# Tuning a minibinder against an IclR family regulator

The target is an IclR family transcriptional regulator from Actinomycetes, or possibly one domain of it. The site is a largely helical surface where a nonpolar patch is bordered by charged side chains, a strand and loops.

Target sequence: MSPARTTSGAPVSSIGRGIAVLACFTSRAHALTLSELSAASKLPMSSTHRVVAELVTGGFLVRGQDKRYRIGTRLWSIAQLAPVSEQLRERALPTLARLYEETGENITLAVLDRGQALYVDRLVGERSVPIVSRSGGHLPLHTTGVGKVLLAYQPKENIEKYLSRRLERPTPYSISDPVKLEKELTEVRENGYSVTRQEMTPGTGSVAVPIVRKGRAIAAVGVVAHLARLDVNRLVATLQQAATMIAKELDDN

Starting binder, 63 residues: MLEELYERRRGGRRAFIRLYIQVYEEIKRRAAERGASKAELRAQLRALNAEAYRVYDKYFANQ

Modelled complex:
């Protein structure tokens, strides 16, 4: 018996197979066919079909009319009970709603998770541009407005560790040069907000600000909009007010 | 309750969000008037928020 082996081909429990299937869903792969799930999970088609069927019955996956599987609302609801997500989302939602009513744009709320921006909440604008991320999705810190804020307020050591990674370049406008990125993060810290233009999705821009508690940026809130509507000065003012309100709600007994 | 109110009025995302804000504030106001416990208010707001996410996803998530 070789219990130390955890690579492809090792026996996987029933729960382990379910986890493997769920782990196939990423910020770039939201809707997957059965074949794609079988390939990504490295499970035989018959096993994948059985696991997926159980996950659909349990509400953890949903099968669309296009015969693609997506994360189900039951799993999403359970995930929202995570301690950091639950309190932050609960206290922030009415402020995010007011931001949405005022701007009509996509509103995002994110926290730092495992070196990426984890989107805790999102309100989609009526004149929205396509967004590559959903609530519960992860995107790179250096290509998103909320991500740059989260990264800029990290300890220097953590910033240096991030800068030493291979920096993804989703568009020609993404900053993948670590020297240039470090300079931009310094500007974010000095100004108190981030601005991105086309760094994750062409034709879009963002403005984001930190939500600060006890001298620490615990989250970031931002607006994502078409470049033609990106009024930076107005959005910064509105977002800073919202961030203050959210921090205040989190401190309220 | 939020879904029933929305279905009577309809409208777009802004109209729904405005309705959510109104209901949220009404729950807080009534809780304060009754001297409701912190835990009771939180439970009501969680239920409202859960409904709001579900209704939002139902009517707007695929756009």
């Amino acid at each position: 018996m070789s219990p130390a082996r955890t690579t492809s081909g090792a026996p996987v429990s029933s729960i382990g197979r379910g986890i493997a299937v769920l782990a196939c869903f990423t910020s770039r792969a939201h809707a997957l066919t059965l074949s794609e799930l079988s390939a990504a999970s490295k499970l035989p088609m018959s096993s994948t079909h059985r696991v997926v069927a159980e996950l659909v019955t349990g509400g953890f996956l949903v099968r669309g009319q296009d015969k693609r599987y997506r994360i189900g609302t039951r799993l999403w609801s359970i995930a929202q009970l995570a301690p950091v997500s639950e309190q932050l989302r609960e206290r922030a939602l009415p402020t995010l709603a007011r931001l949405y009513e005022e701007t009509g744009e996509n509103i995002t709320l994110a926290v730092l998770d495992r070196g990426q921006a984890l989107y805790v909440d999102r309100l989609v604008g009526e004149r929205s541009v396509p967004i590559v991320s959903r609530s519960g999705g992860h995107l790179p810190l250096h290509t998103t407005g909320v991500g740059k804020v989260l990264l800029a307020y990290q300890p220097k050591e953590n910033i240096e560790k991030y800068l030493s990674r291979r920096l993804e370049r989703p568009t020609p406008y993404s900053i993948s040069d670590p020297v240039k990125l470090e300079k931009e993060l310094t500007e974010v810290r000095e100004n108190g907000y981030s601005v991105t233009r086309q760094e994750m999705t062409p034709g879009t821009g963002s403005v984001a600000v930190p939500i600060v508690r006890k001298g620490r940026a615990i989250a970031a809130v931002g607006v994502v909009a078409h470049l033609a509507r990106l009024d930076v000065n107005r959005l910064v003012a509105t977002l800073q007010q919202a961030a203050t309100m959210i921090a205040k709600e989190l401190d309220d007994n | 309750m939020l879904e029933e109110l929305y279905e009577r009025r309809r409208g777009g995302r802004r109209a729904f969000i405005r309705l959510y804000i109104q209901v949220y504030e009404e729950i807080k106001r009534r809780a304060a008037e009754r001297g409701a416990s912190k835990a009771e208010l939180r439970a009501q707001l969680r239920a409202l928020n859960a409904e709001a996410y579900r209704v939002y996803d139902k009517y707007f998530a695929n756009q």

The binder's second helix lies across target L93, P94, A97 and Y100, while its third helix faces target R89, E90 and D121. All structures and outcomes here are computed estimates, and none has been checked by experiment. Each trial modifies the best design so far, called the reference, and is compared with it.

## Trial 1: N49I

Binder N49, on helix 3, rests against target L93. What happens if it becomes isoleucine?

The result is a large predicted loss, and the reference stays. The binder can no longer be placed reliably, so there are no new contacts to explain it. Possibly a nonpolar, beta-branched side chain fits poorly beside charged target E90.

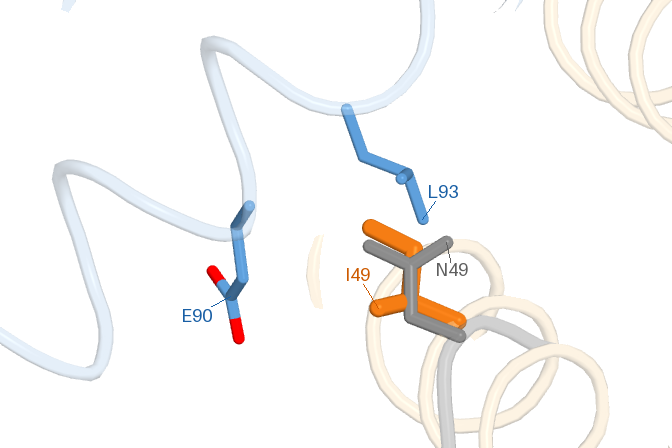
N49I near target E90 and L93, with the old side chain in gray, the new one in orange and target residues in blue. Only one of the repeated predictions is pictured each time, with dashes for its possible hydrogen bonds; a bond that most other predictions lack is treated as absent in the text.

## Trial 2: Y53R

Binder Y53, on helix 3, touches target W76, R89, L93 and D121, hydrogen bonding to R89 and D121. How does arginine compare?

It comes out ahead in the prediction, and Y53R enters the reference. R53 forms a salt bridge with D121, hydrogen bonds to the R89 backbone and still lies against R89 and L93. Binder Y56 also gains contact with target L123. The new charge pair probably outweighs the cost of sitting near positive R89.

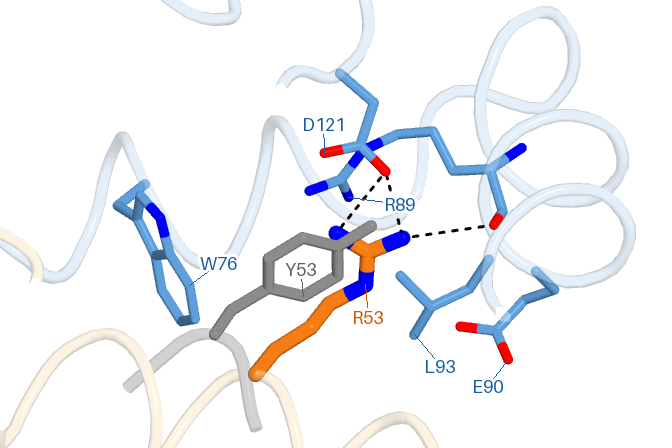
Y53R among target W76, R89, E90, L93 and D121.

## Trial 3: E25D and N49E

Binder E25, on helix 2, pairs with target R98. Binder N49 now hydrogen bonds to the side chain and backbone of target E90 and touches L93. What do aspartate at 25 and glutamate at 49 do together?

The prediction hardly moves, and neither change is kept. D25 preserves the salt bridge, while E49 touches E90 and L93 without the hydrogen bonds. Binder Y56 loses its contacts with target L123 and V124. The pair seems tolerated, though the separate effects are unknown.

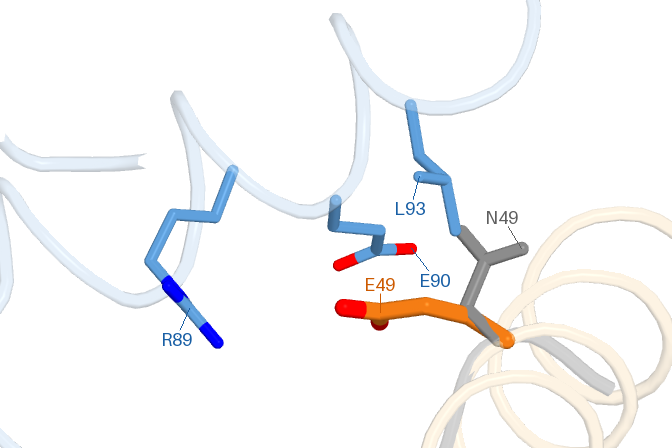
N49E beside target R89, E90 and L93.

## Trial 4: R53V

Binder R53 bridges to target D121 and contacts R89 and L93. What follows from replacing it with valine?

The modelled interaction gets weaker, so arginine stays. V53 touches only R89, and several contacts shift elsewhere. Valine removes the like-charge pairing with R89, but that apparently cannot repay the loss of D121 and L93.

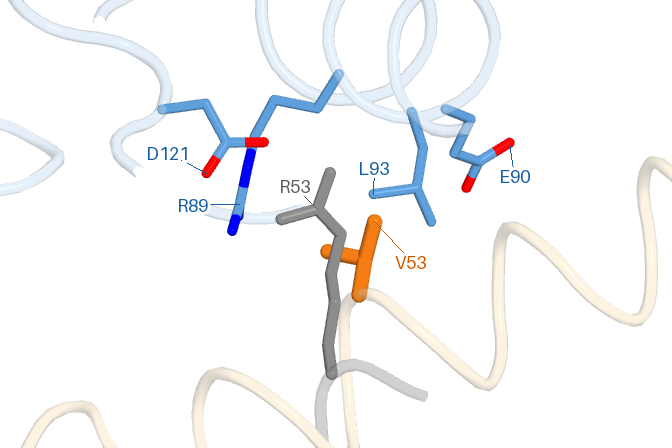
R53V with target R89, E90, L93 and D121.

## Trial 5: R13N

On helix 2, binder R13 leans on target Y100. How does asparagine fare there?

The predicted effect is negative, and R13 is retained. N13 still touches Y100 and adds a hydrogen bond to the backbone of target V124, while binder R42 trades packing against target R91 for a hydrogen bond to the N253 backbone. These contacts do not explain the loss.

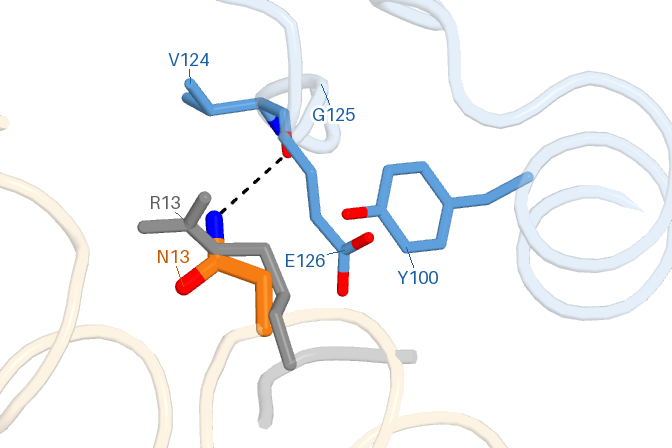
R13N near target Y100, V124, G125 and E126.

## Trial 6: N49Y and D57A

Binder N49 hydrogen bonds to target E90 and touches L93, whereas binder D57, farther along helix 3, has no consistent partner. What comes of tyrosine at 49 with alanine at 57?

Together they give a predicted gain, and both join the reference. Y49 spreads over target E86, R89, E90 and L93 and hydrogen bonds to R89, while A57 meets target W76. The broad ring may help, as may replacing a charge with a methyl group beside tryptophan, but neither change can be credited alone.

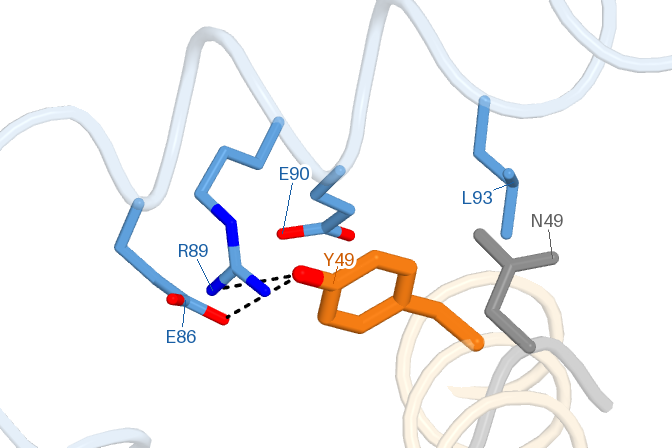
N49Y against target E86, R89, E90 and L93.

## Trial 7: R46N

Binder R46, on helix 3, lies against target E90 in a salt bridge, close to positive R91. What is the effect of asparagine?

This variant comes out behind in the prediction and is dropped. N46 touches and hydrogen bonds to E90, but the salt bridge is gone. Binder Y49 also loses its hydrogen bond to target R89, and binder A57 leaves target W76. A shorter side chain may support this stretch of the interface less well.

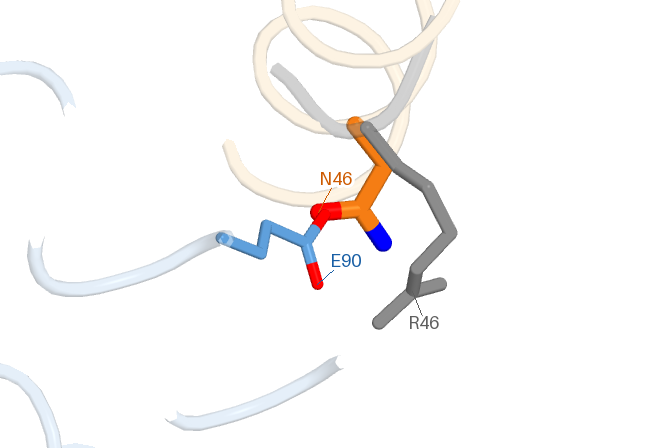
R46N next to target E90.

## Trial 8: R14H

Binder R14, on helix 2, contacts target Y100 and E126 and holds E101 through a salt bridge and a backbone hydrogen bond. What does histidine do in its place?

The modelled interaction is about as strong as before, and the reference keeps R14. H14 touches Y100 and E101 without either polar link. Those links may be worth little, perhaps because water competes for them.

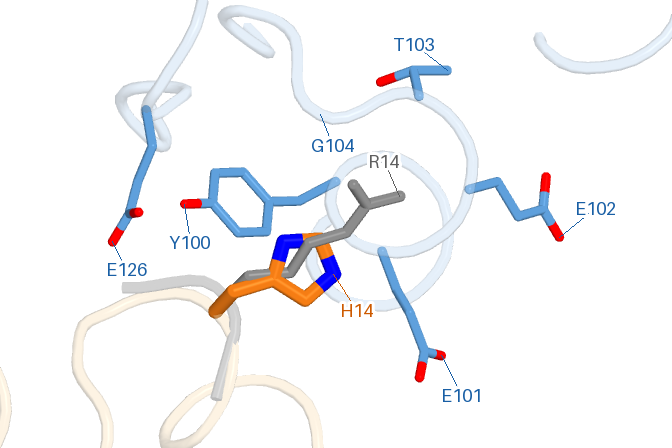
R14H with target Y100, E101, E102, T103, G104 and E126.

## Trial 9: R53V

With Y49 and A57 in the binder, R53 touches target W76 and L93 and pairs with D121. How does valine fare in this setting?

Again there is a predicted loss, and the change is discarded. V53 meets target W76 and Q80 but misses D121 and L93. A loss in both backgrounds suggests that arginine's reach and charge matter here.

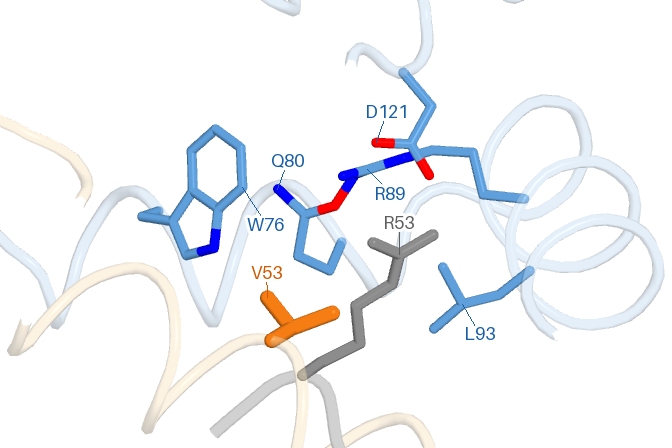
R53V among target W76, Q80, R89, L93 and D121.

## Trial 10: R53A

What if binder R53, with the same contacts to target W76, L93 and D121, becomes alanine?

The modelled interaction gets much weaker, so the reference stands. A53 touches only W76. Like valine, alanine cannot pair with D121, and its smaller size probably leaves more empty space at the interface.

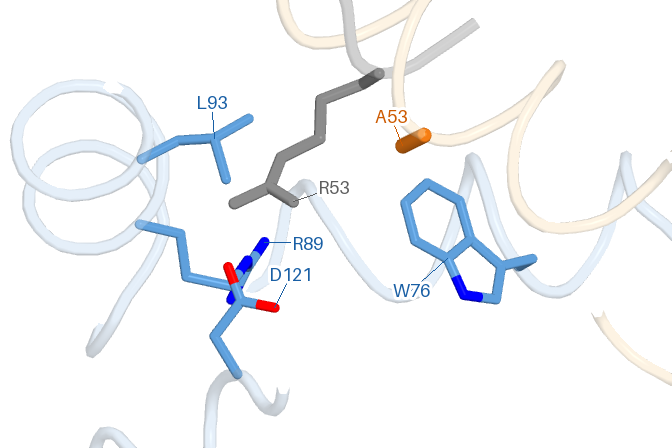
R53A with target W76, R89, L93 and D121.

## Trial 11: I21L and Y49N

Binder I21, on helix 2, contacts target A97, R98 and E101, while binder Y49 covers target E86, R89, E90 and L93. What results from leucine at 21 and a return to asparagine at 49?

The two designs come out about level in the prediction, so I21 and Y49 remain. L21 touches target P94, A97 and R98, and N49 recovers its hydrogen bonds to E90. This hints that tyrosine alone does not account for the gain in trial 6, although leucine could be masking a loss.

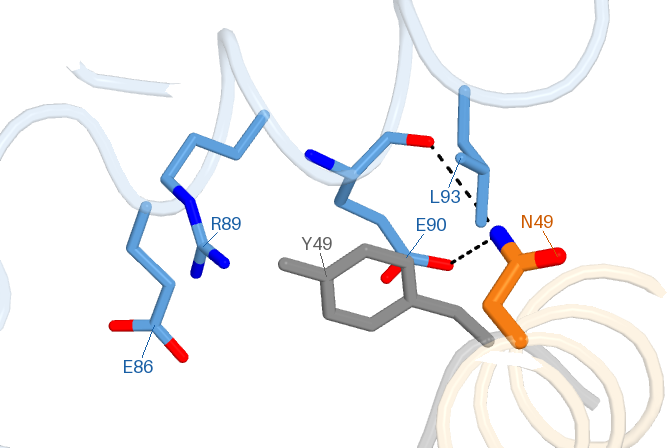
Y49N beside target E86, R89, E90 and L93.

## Trial 12: K38E

Binder K38, on helix 3, only grazes D252 and N253 at the end of the target chain. Does reversing its charge matter?

The predicted effect is neutral, and the change is not adopted. E38 rests against N253. This position probably lies too far toward the edge for its charge to count for much.

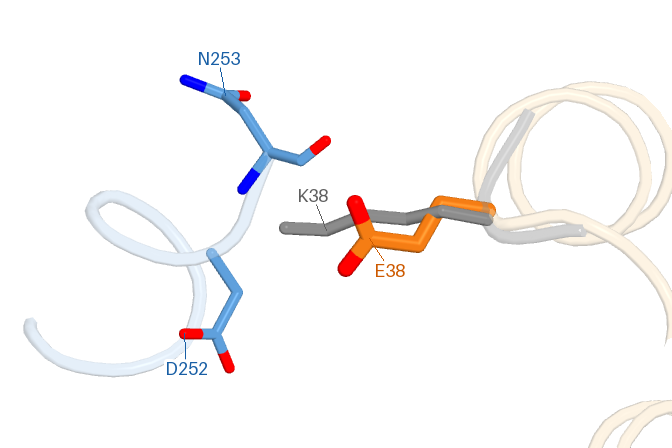
K38E near target D252 and N253.

## Trial 13: R46Y

Binder R46 still forms its salt bridge with target E90, near R91. How does tyrosine compare?

There is no clear predicted gain or loss, and R46 stays. Y46 lies against E90 with neither the salt bridge nor the repulsion from R91. Since asparagine falls behind and tyrosine does not, size may matter more than charge here. Binder A57 again leaves target W76, so that separation alone is unlikely to explain trial 7.

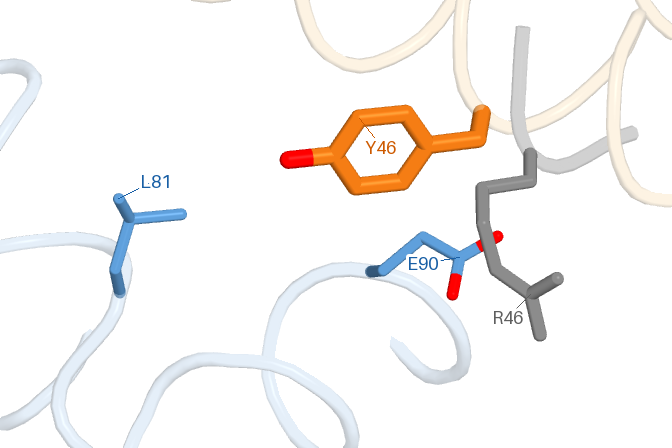
R46Y with target L81 and E90.

## Trial 14: E25D and Y49W

Binder E25 pairs with target R98, and binder Y49 covers target E86, R89, E90 and L93 with a hydrogen bond to R89. What happens with aspartate at 25 and tryptophan at 49?

The modelled interaction is essentially unchanged, and neither is carried forward. D25 keeps the salt bridge, and W49 covers the same residues without the hydrogen bond. Position 49 appears to have room for a larger ring, at least in this combination.

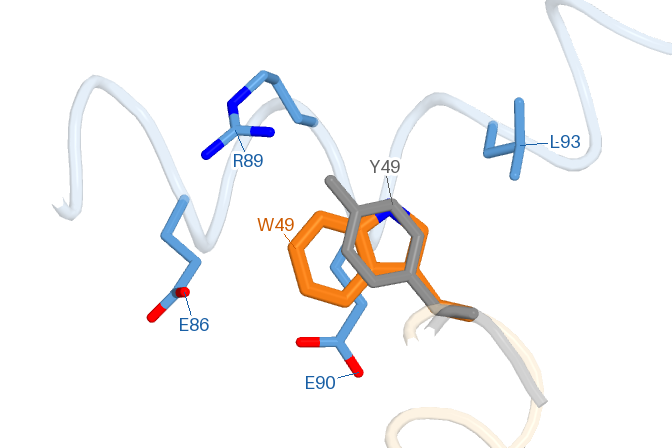
Y49W against target E86, R89, E90 and L93.

## Trial 15: I17Y

Binder I17, on helix 2, sits against target A97 and Y100. What does tyrosine do there?

The predicted effect is positive, and I17Y becomes part of the reference. Y17 keeps both contacts and extends to target L123. Fuller coverage of this nonpolar patch likely outweighs what is lost at target E101, namely the salt bridge from binder R14 and the contact from binder I21.

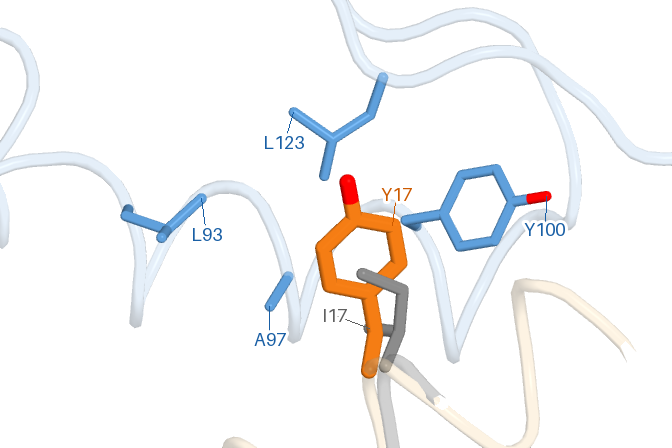
I17Y among target L93, A97, Y100 and L123.

## The design with I17Y, N49Y, Y53R and D57A

The best design overall carries these four changes and comes out far ahead of the start in the prediction.

Final sequence: MLEELYERRRGGRRAFYRLYIQVYEEIKRRAAERGASKAELRAQLRALYAEARRVYAKYFANQ

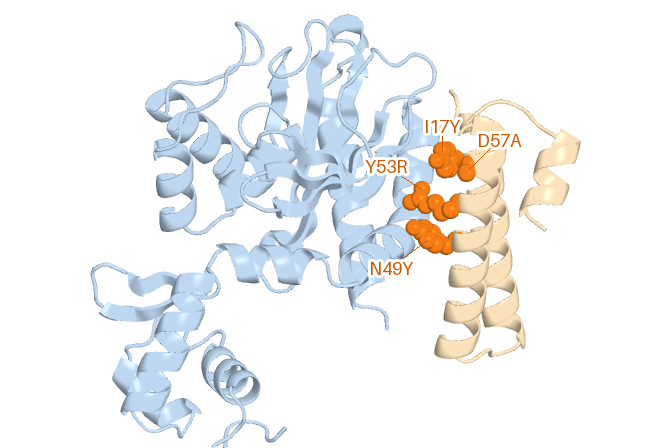
The whole final complex, with the target in pale blue, the binder in pale orange and the side chains changed from the start as orange spheres.

## What this target wants from a binder

On binder helix 3, the predictions favor arginine at 53, long enough to lie along target L93 and pair with D121. They also favor a large side chain at 46 against target E90, with arginine and tyrosine doing about equally well. Tyrosine at 49 and alanine at 57 are favored as a pair. Asparagine, glutamate and tryptophan appear tolerated at 49, each alongside another change.

On binder helix 2, the predictions favor tyrosine at 17, spanning target A97, Y100 and L123, and arginine over asparagine at 13. Binder Y20, I21 and Y24 cover the neighboring surface around target P94 and A97, while binder R18 and E25 pair with target E101 and R98, though none of these is tested alone. Binder positions 14 and 38 seem more permissive.

The changes to avoid, by these predictions, are small nonpolar residues at binder position 53, isoleucine at 49, and asparagine in place of arginine at 13 or 46.